Biochemist: Carboxylates are costly to pull out of water, and this mostly helical site on bacterial acyl carrier protein is crowded with them, with a few greasy side chains in between. How does an antibody Fv cover such a surface?

The target is: MDVLETVKEIIAEELMLDEDEVTAEATFDDLGADSLDIVEIVMAFEDEFDVEIPDEDAEEIQTVQDAVDYINDLL

The starting Fv is: VH: QVQLVQSGSELKKPGASVKVSCKASGYTFTDYAMNWVRQAPGQGLEWMGWINTDTGKPTYAQGFTGRFVFSLDTSVSTAYLQISSLKAEDTAVYYCARGGNPKLKRLYGRIPFGVWGQGTTVTVSS VL: DIQMTQSPSTLSASVGDRVTITCRASQSIDRLLAWYQQKPGKAPKLLIYKASNLLSGVPSRFSGSGSGTEFTLTISSLQPDDFATYYCQQYGRYPVTFGQGTKLEIK

Folding the sequences together gives this model.
Amino acid sequence: MDVLETVKEIIAEELMLDEDEVTAEATFDDLGADSLDIVEIVMAFEDEFDVEIPDEDAEEIQTVQDAVDYINDLL
Amino acid sequence: QVQLVQSGSELKKPGASVKVSCKASGYTFTDYAMNWVRQAPGQGLEWMGWINTDTGKPTYAQGFTGRFVFSLDTSVSTAYLQISSLKAEDTAVYYCARGGNPKLKRLYGRIPFGVWGQGTTVTVSS
Amino acid sequence: DIQMTQSPSTLSASVGDRVTITCRASQSIDRLLAWYQQKPGKAPKLLIYKASNLLSGVPSRFSGSGSGTEFTLTISSLQPDDFATYYCQQYGRYPVTFGQGTKLEIK
Repeated sequence: MDVLETVKEIIAEELMLDEDEVTAEATFDDLGADSLDIVEIVMAFEDEFDVEIPDEDAEEIQTVQDAVDYINDLL
Repeated sequence: QVQLVQSGSELKKPGASVKVSCKASGYTFTDYAMNWVRQAPGQGLEWMGWINTDTGKPTYAQGFTGRFVFSLDTSVSTAYLQISSLKAEDTAVYYCARGGNPKLKRLYGRIPFGVWGQGTTVTVSS
Repeated sequence: DIQMTQSPSTLSASVGDRVTITCRASQSIDRLLAWYQQKPGKAPKLLIYKASNLLSGVPSRFSGSGSGTEFTLTISSLQPDDFATYYCQQYGRYPVTFGQGTKLEIK
């Protein structure tokens, strides 16, 4: 499973972006995500990777790369 | 650029068959489900179903489980809609529309249609 | 199946008017509601997803609101390019379903 590729696919689908618009250094704010979008994205990460992401940890995830790093540490 | 290009308009007699093609470009074909939408003259949009482009498994809406067949040729990034035993009431514009990623668990089917083909008019007339 | 009911079916308005189109779902769809614009002879164009999120390139005079079963599409100052038919769509449950459409006509 390519975690970076899958994270980008999830974010792109939730935000109706092309995958190449979702760069590793982009913040969720850069991508136009509101607080509800971020909740939905995190829930999609949990389901796809079969992990749990506590709210306090989710608050520290600000960039696409942050999400990738966090998920890689759990797997 | 992401694009869906459909085959040209068809004029058919009742009882004939038609096969509409929808060729995708600009994205990975197997990463997005393909939906089919019908619009009869002067009428609204009616979802006919979709095909999982990764597995080839079709799902048909109620009322489209008989004479309508969805299929794929992934080697040319193309989805097909075949209608057999055509009736006058099949006269409509048929659209393909790109759906969500069938490989993703949560997002499966929870994506609206951001990319549409230009439509194929099928006219069934005596 | 979730029935989507739009009102009105036809709306006559003038350039510069503020118009509102309503979409009602027979069951809660949270905010998984899209709005499409369709001009004669053209494919539908997605304007709004998740009830209120404007797609890139859609003019800011378009806005959406609602959650649960009641949703609205608003055009704050109608332009000539906005005369079209508008459809809502729920995509929260299969089968996906469309409203019957609202034709927005020049008065």

Structural biologist: The complexes are models, and every binding outcome is a prediction drawn from them, not a measurement. Numbering runs sequentially along each chain. Antibody residues carry VH or VL, and all others belong to the target. Each mutant is compared with the parent, the best design up to that point.

Biochemist: What do VL Y49F, in the framework, and VL L55F, in CDR-L2, do together?

Structural biologist: They are predicted to strengthen binding, and this mutant becomes the parent. The starting Fv has no reliable placement on the target. Now VL F49 lies against target L15 and M16, and VL F55 also meets M16. Aromatic rings plausibly suit this nonpolar patch, though neither replacement can take the credit alone.

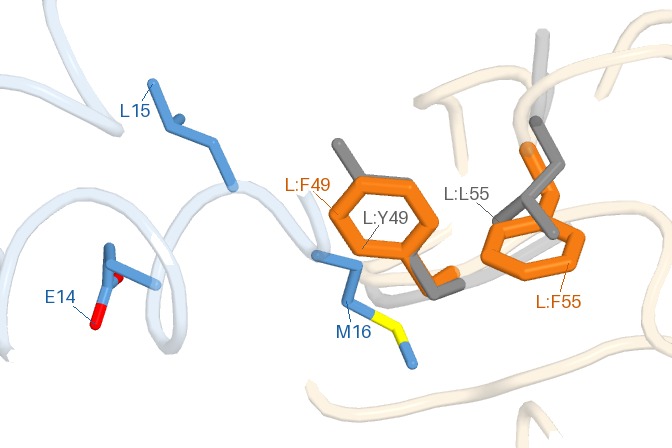
VL Y49F and L55F near target E14, L15 and M16, with old side chains gray, new ones orange and target residues blue. In every panel, a dashed line is a polar contact in that particular model; the discussion ignores those that don't recur across predictions.

Biochemist: And VH R106F, in CDR-H3, with VL N53T, in CDR-L2?

Structural biologist: That is a far poorer predicted binder. In the parent, VH R106 forms salt bridges with target E40 and D47 and rests against M43 and A44, while VL N53 hydrogen-bonds to D37. The mutant has no dependable pose, so I cannot say which replacement is responsible.

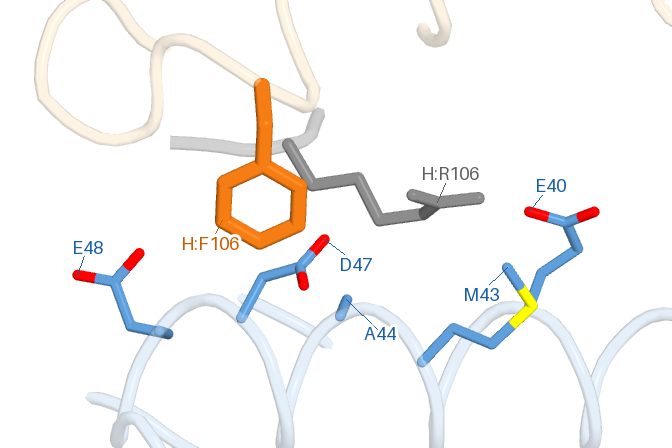
VH R106F overlaid on the parent's pose, near target E40, M43, A44, D47 and E48.

Biochemist: How about VH L104N and R106G, both in CDR-H3?

Structural biologist: The pair is computed to be strongly unfavorable, and the model no longer settles on a complex. VH L104 normally nestles against target E9, I10 and E13. Asparagine offers a polar amide in place of that hydrocarbon, while glycine removes the arginine's side chain entirely.

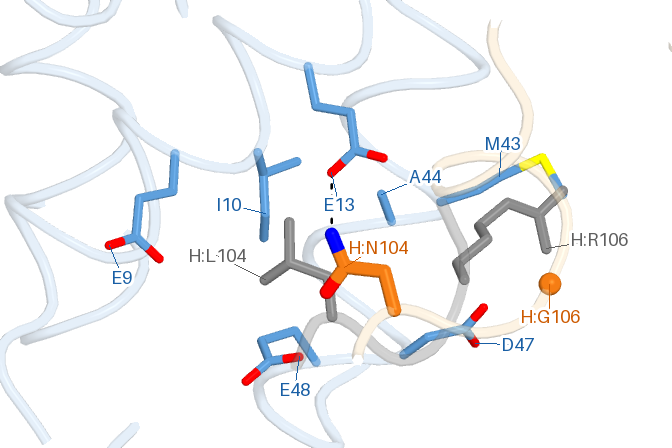
VH L104N and R106G near target E9, I10, E13, M43, A44, D47 and E48.

Biochemist: What about VH L107Y, farther along that loop?

Structural biologist: Predicted binding is essentially unchanged, so the parent stays. The leucine touches target I10, E13, E14 and A44. Tyrosine keeps both glutamates and adds a hydrogen bond to E14, but gives up I10 and A44, and framework VL L46 loses M16. The gain and losses may cancel.

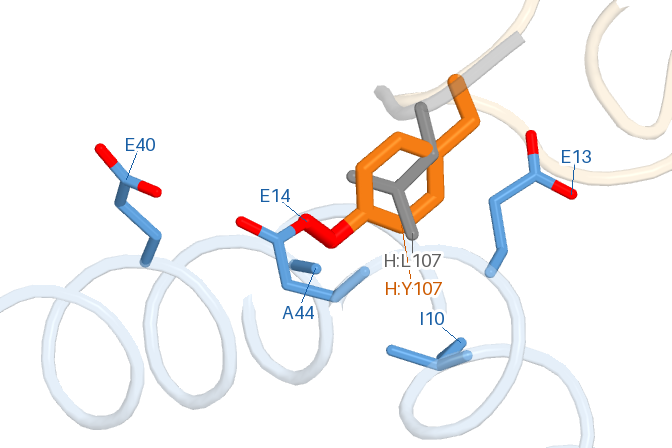
VH L107Y beside target I10, E13, E14, E40 and A44.

Biochemist: Suppose CDR-H3 takes VH L104R and P112L.

Structural biologist: Binding is predicted to weaken sharply, with no convincing pose left. The parent's VH L104 contacts target E9, I10 and E13, and VH P112 lies on M16. Arginine might fit poorly against I10, or losing proline's rigidity might unsettle the loop. Either way, adding positive charge is no guarantee.

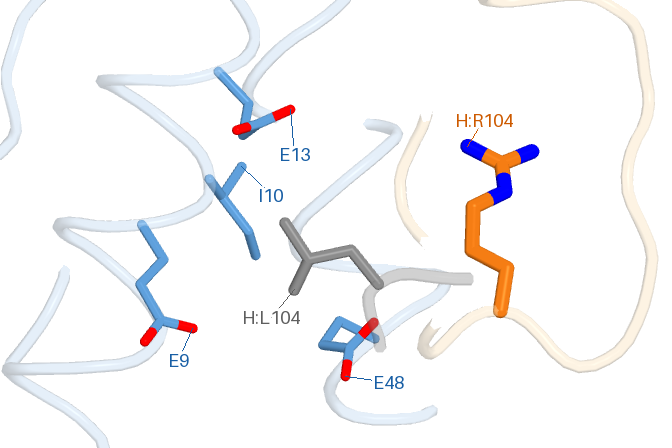
VH L104R superimposed on the parent's pose, near target E9, I10, E13 and E48.

Biochemist: And VH R106G paired with VH L107M?

Structural biologist: It is computed to be about neutral, and the parent is kept. Glycine makes no lasting contact, and methionine retains only target E13 and E14 of the leucine's partners. VH L104 also loses E13, and VL K50 its salt bridge to D37. So the arginine looks dispensable here, which casts suspicion on VH L104N in the earlier pair, unless methionine is compensating.

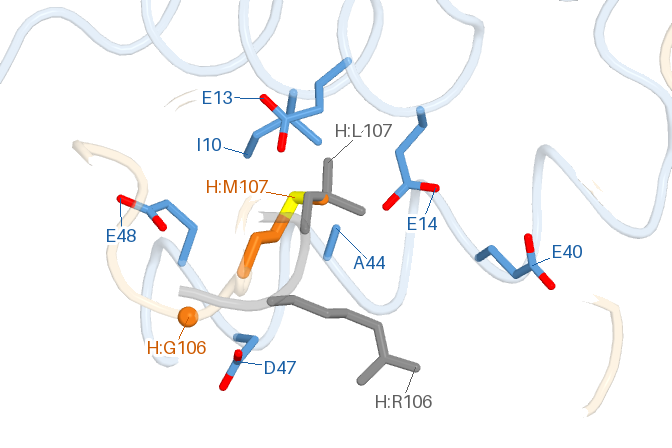
VH L107M and R106G near target I10, E13, E14, E40, A44, D47 and E48.

Biochemist: What does VL N53H do by itself?

Structural biologist: It gives a much better predicted binder, which becomes the parent. Like asparagine, histidine hydrogen-bonds to target D37, but its ring also packs against that residue. Meanwhile VH L104 loses its packing with E9, and VH R106 with D47. A compact, flat hydrogen-bonding group may fit especially well here, though the contacts hardly explain so large a gain.

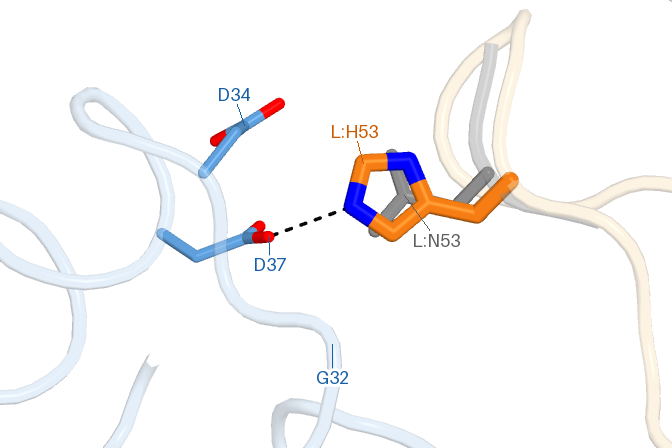
VL N53H near target G32, D34 and D37.

Biochemist: What about VH N101K and L107T, in CDR-H3?

Structural biologist: Together they are computed to be favorable, and both pass into the parent. VH K101 keeps the asparagine's backbone hydrogen bond to target E13 and adds salt bridges to E9 and E19. VH T107 trades the leucine's broad packing for a hydrogen bond and packing with E13 alone. VH K103 and L104 also gain E9, while VL K50 loses packing with E14. Better pairing of carboxylates is a likely reason, but the replacements are not separated.

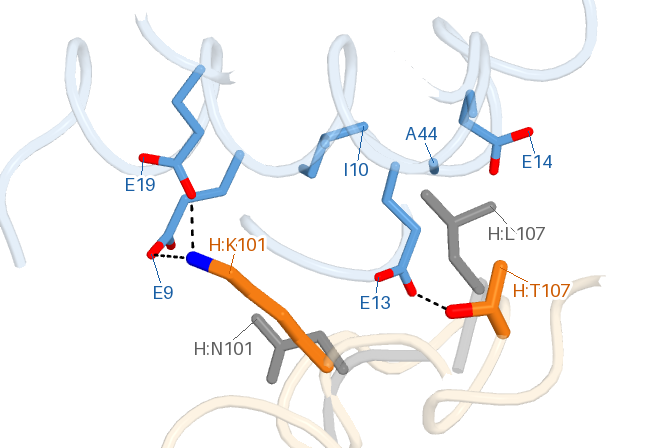
VH L107T and N101K near target E9, I10, E13, E14, E19 and A44.

Biochemist: How does VL R31E, in CDR-L1, fare with VL F49W?

Structural biologist: They are predicted to weaken binding greatly. VL R31 bridges three carboxylates, target D34, D37 and E40, and packs against L36. Glutamate only grazes L36 and is probably repelled by that cluster. Tryptophan keeps L15 and M16 and reaches E14, but VL L46 loses M16 and VL K50 loses its hydrogen bond to the E14 backbone, so bulk may matter too.

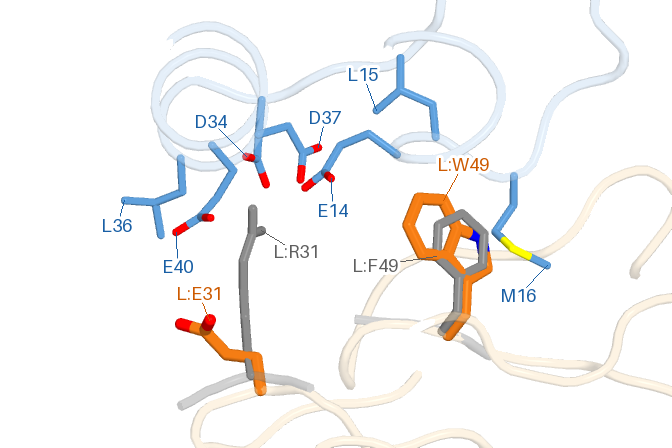
VL F49W and R31E near target E14, L15, M16, D34, L36, D37 and E40.

Biochemist: And an uncharged VL R31L, with VL F49Y?

Structural biologist: This too is a much poorer predicted binder. Leucine forms no salt bridges and scarcely reaches target L36. Tyrosine preserves the packing on L15 and M16 and adds a hydrogen bond to the L15 backbone, though VL L46 again loses M16. I suspect that losing the arginine is costly even without repulsion.

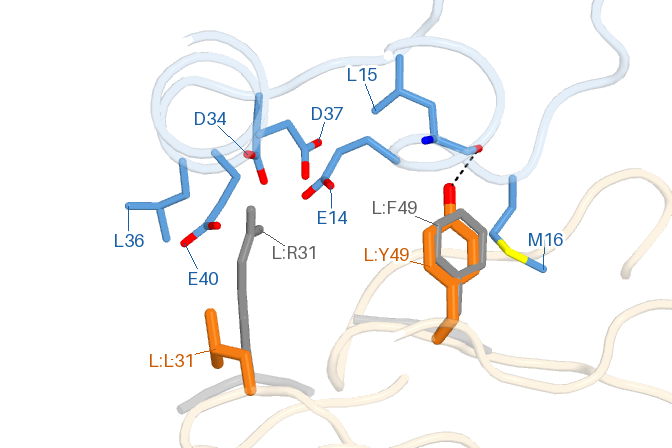
VL F49Y and R31L near target E14, L15, M16, D34, L36, D37 and E40.

Biochemist: What happens with VH K101L and VL R31N?

Structural biologist: The combination is computed to be highly unfavorable. Leucine gives up the lysine's salt bridges to target E9 and E19 and merely brushes E13. Asparagine holds none of the arginine's partners. Two acidic clusters lose a counterion at once, and either could account for the drop.

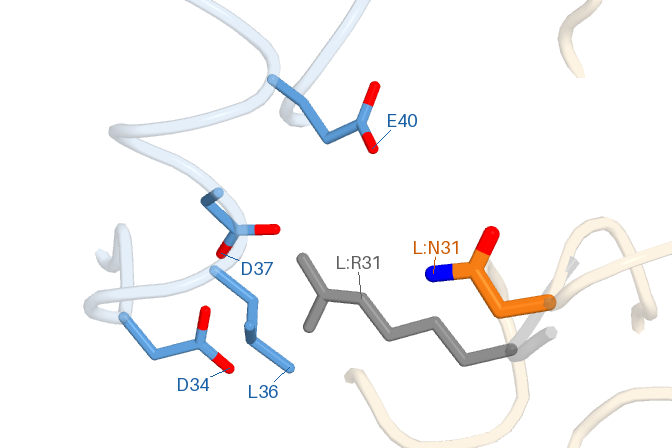
VL R31N near target D34, L36, D37 and E40.

Biochemist: What about VL F49K alone?

Structural biologist: Predicted binding weakens drastically, and the Fv has no trustworthy pose. Phenylalanine covers target L15 and M16, whose side chains offer nothing to an ammonium group. This spot appears to need a hydrophobic ring, however acidic its surroundings.

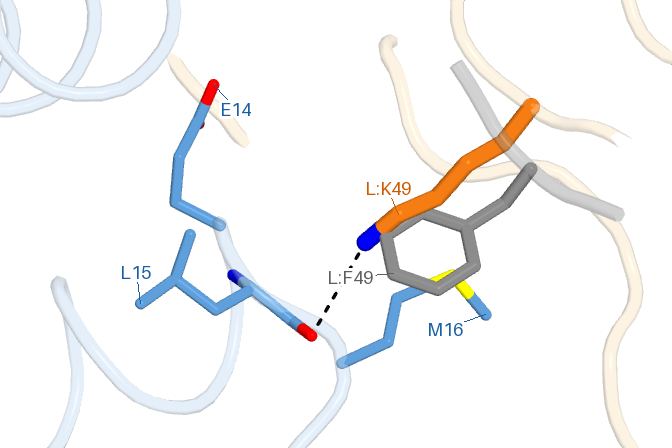
VL F49K near target E14, L15 and M16.

Biochemist: And VL H53R, facing the aspartate?

Structural biologist: It makes a far poorer predicted binder. Arginine replaces the histidine's hydrogen bond to target D37 with a salt bridge, and also touches G32 and hydrogen-bonds to its backbone. Elsewhere VH K101 and R106 gain packing, while VH T107 loses its hydrogen bond to E13. These contacts do not explain the outcome. Perhaps another cation is unwelcome where VL R31 and K50 already pair with D37.

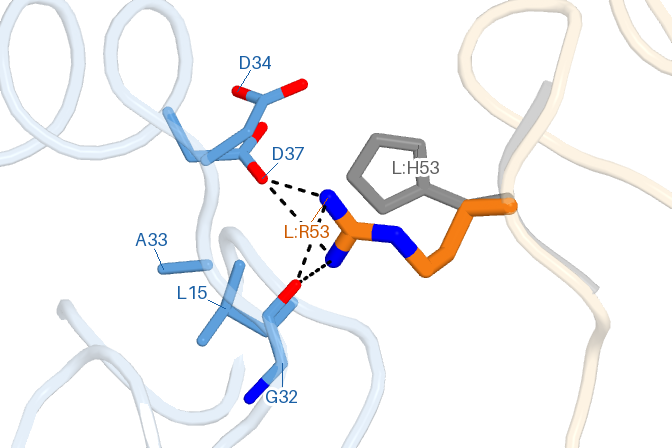
VL H53R near target L15, G32, A33, D34 and D37.

Biochemist: What of VL R31G with VL K50R, in CDR-L2?

Structural biologist: They are predicted to weaken binding severely. Glycine leaves the contacts of VL R31 unfilled. VL K50 bridges target E14, D37 and E40 and hydrogen-bonds to the E14 backbone, whereas arginine there keeps only the E14 and D37 bridges and just rests against E40. The Fv shifts, and VH K101 and T107 lose their hydrogen bonds to E13. With VL R31 also gone, I cannot judge VL K50R separately.

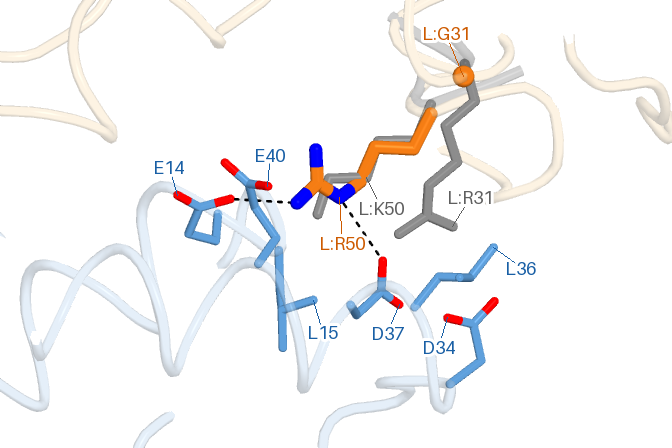
VL K50R and R31G near target E14, L15, D34, L36, D37 and E40.

Biochemist: And VH R106D with VL K50L?

Structural biologist: That is computed to be very unfavorable, with no well-defined complex. Aspartate would put negative charge where VH R106 pairs with target D47, and leucine cannot supply the three salt bridges of VL K50. Both seem chemically ill suited, but their shares are unknown.

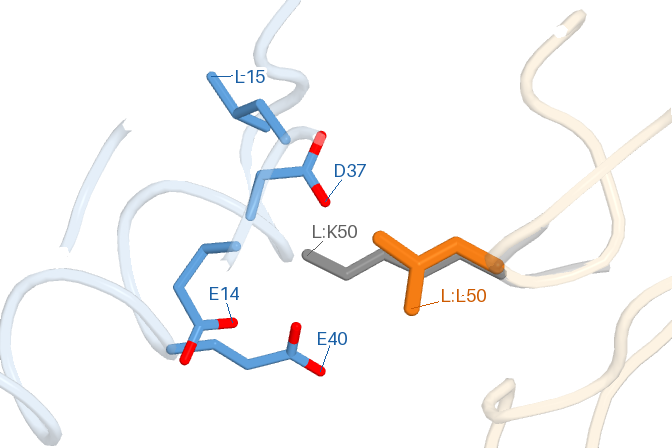
VL K50L overlaid on the parent's pose, near target E14, L15, D37 and E40.

Biochemist: What do VH G100Y and G114M do in CDR-H3?

Structural biologist: The mutant is a much poorer predicted binder. The glycines only skim target E13 and M16, respectively. Tyrosine adds no real contact, although methionine does pack against M16, as does VH I111. However, VL L46 loses M16 and VH T107 loses its hydrogen bond to E13. The glycines may allow a loop shape that larger residues disturb.

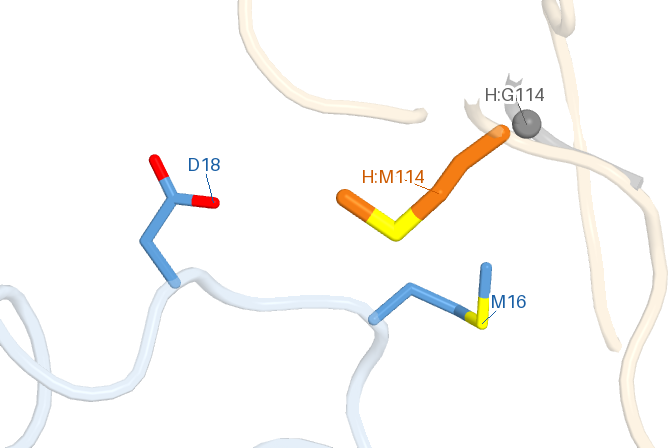
VH G114M near target M16 and D18.

Biochemist: And VL F49H?

Structural biologist: It is predicted to weaken binding, though less than lysine does there. Histidine still lies against target L15 and M16. VH K101 and T107 gain some packing, but VH T107 loses its hydrogen bond to E13. A smaller, more polar ring probably covers this patch less well than phenylalanine.

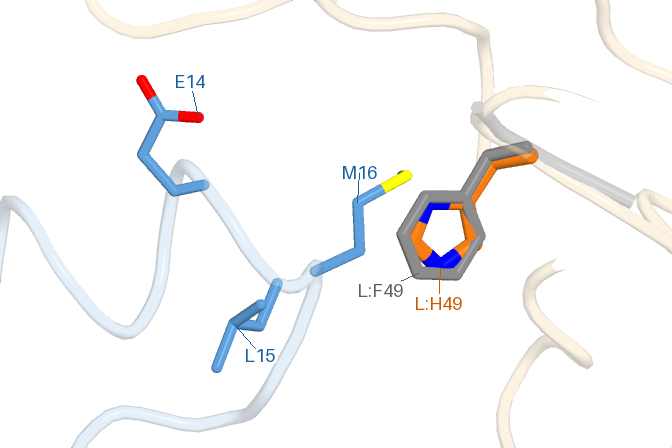
VL F49H near target E14, L15 and M16.

Biochemist: Which design comes out best overall?

Structural biologist: The one carrying VH N101K and L107T with VL Y49F, N53H and L55F. It is a far better predicted binder than the start, with a confidently modeled interface.

Its sequences are: VH: QVQLVQSGSELKKPGASVKVSCKASGYTFTDYAMNWVRQAPGQGLEWMGWINTDTGKPTYAQGFTGRFVFSLDTSVSTAYLQISSLKAEDTAVYYCARGGKPKLKRTYGRIPFGVWGQGTTVTVSS VL: DIQMTQSPSTLSASVGDRVTITCRASQSIDRLLAWYQQKPGKAPKLLIFKASHLFSGVPSRFSGSGSGTEFTLTISSLQPDDFATYYCQQYGRYPVTFGQGTKLEIK

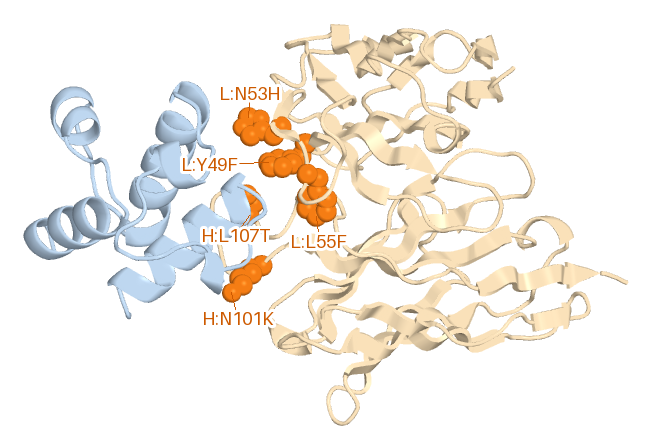
The whole final complex, with the target pale blue, the Fv pale orange and side chains that differ from the start as orange spheres.

Biochemist: So what does this target want from a binder?

Structural biologist: The predictions favor cations that reach several carboxylates at once: VL R31 at target D34, D37 and E40, VL K50 at E14, D37 and E40, and VH K101 at E9 and E19. That evidence comes from paired replacements, though every mutant lacking VL R31 is a much poorer predicted binder. They also favor hydrophobic cover for target L15 and M16, from VL F49 with VL L46, VL F55 and VH P112 around M16, and probably VH L104 against I10. The clearest single gain is histidine at VL 53, hydrogen-bonding to D37. VH 107 accepts varied side chains, and VH 106 can tolerate glycine in at least one setting.

The models argue against charged or more polar residues at VL 49, arginine at VL 53, stripping or reversing the well-paired positive charges, and enlarging VH G100 and G114 together. Even on so acidic a surface, they favor positive charge only where it fits.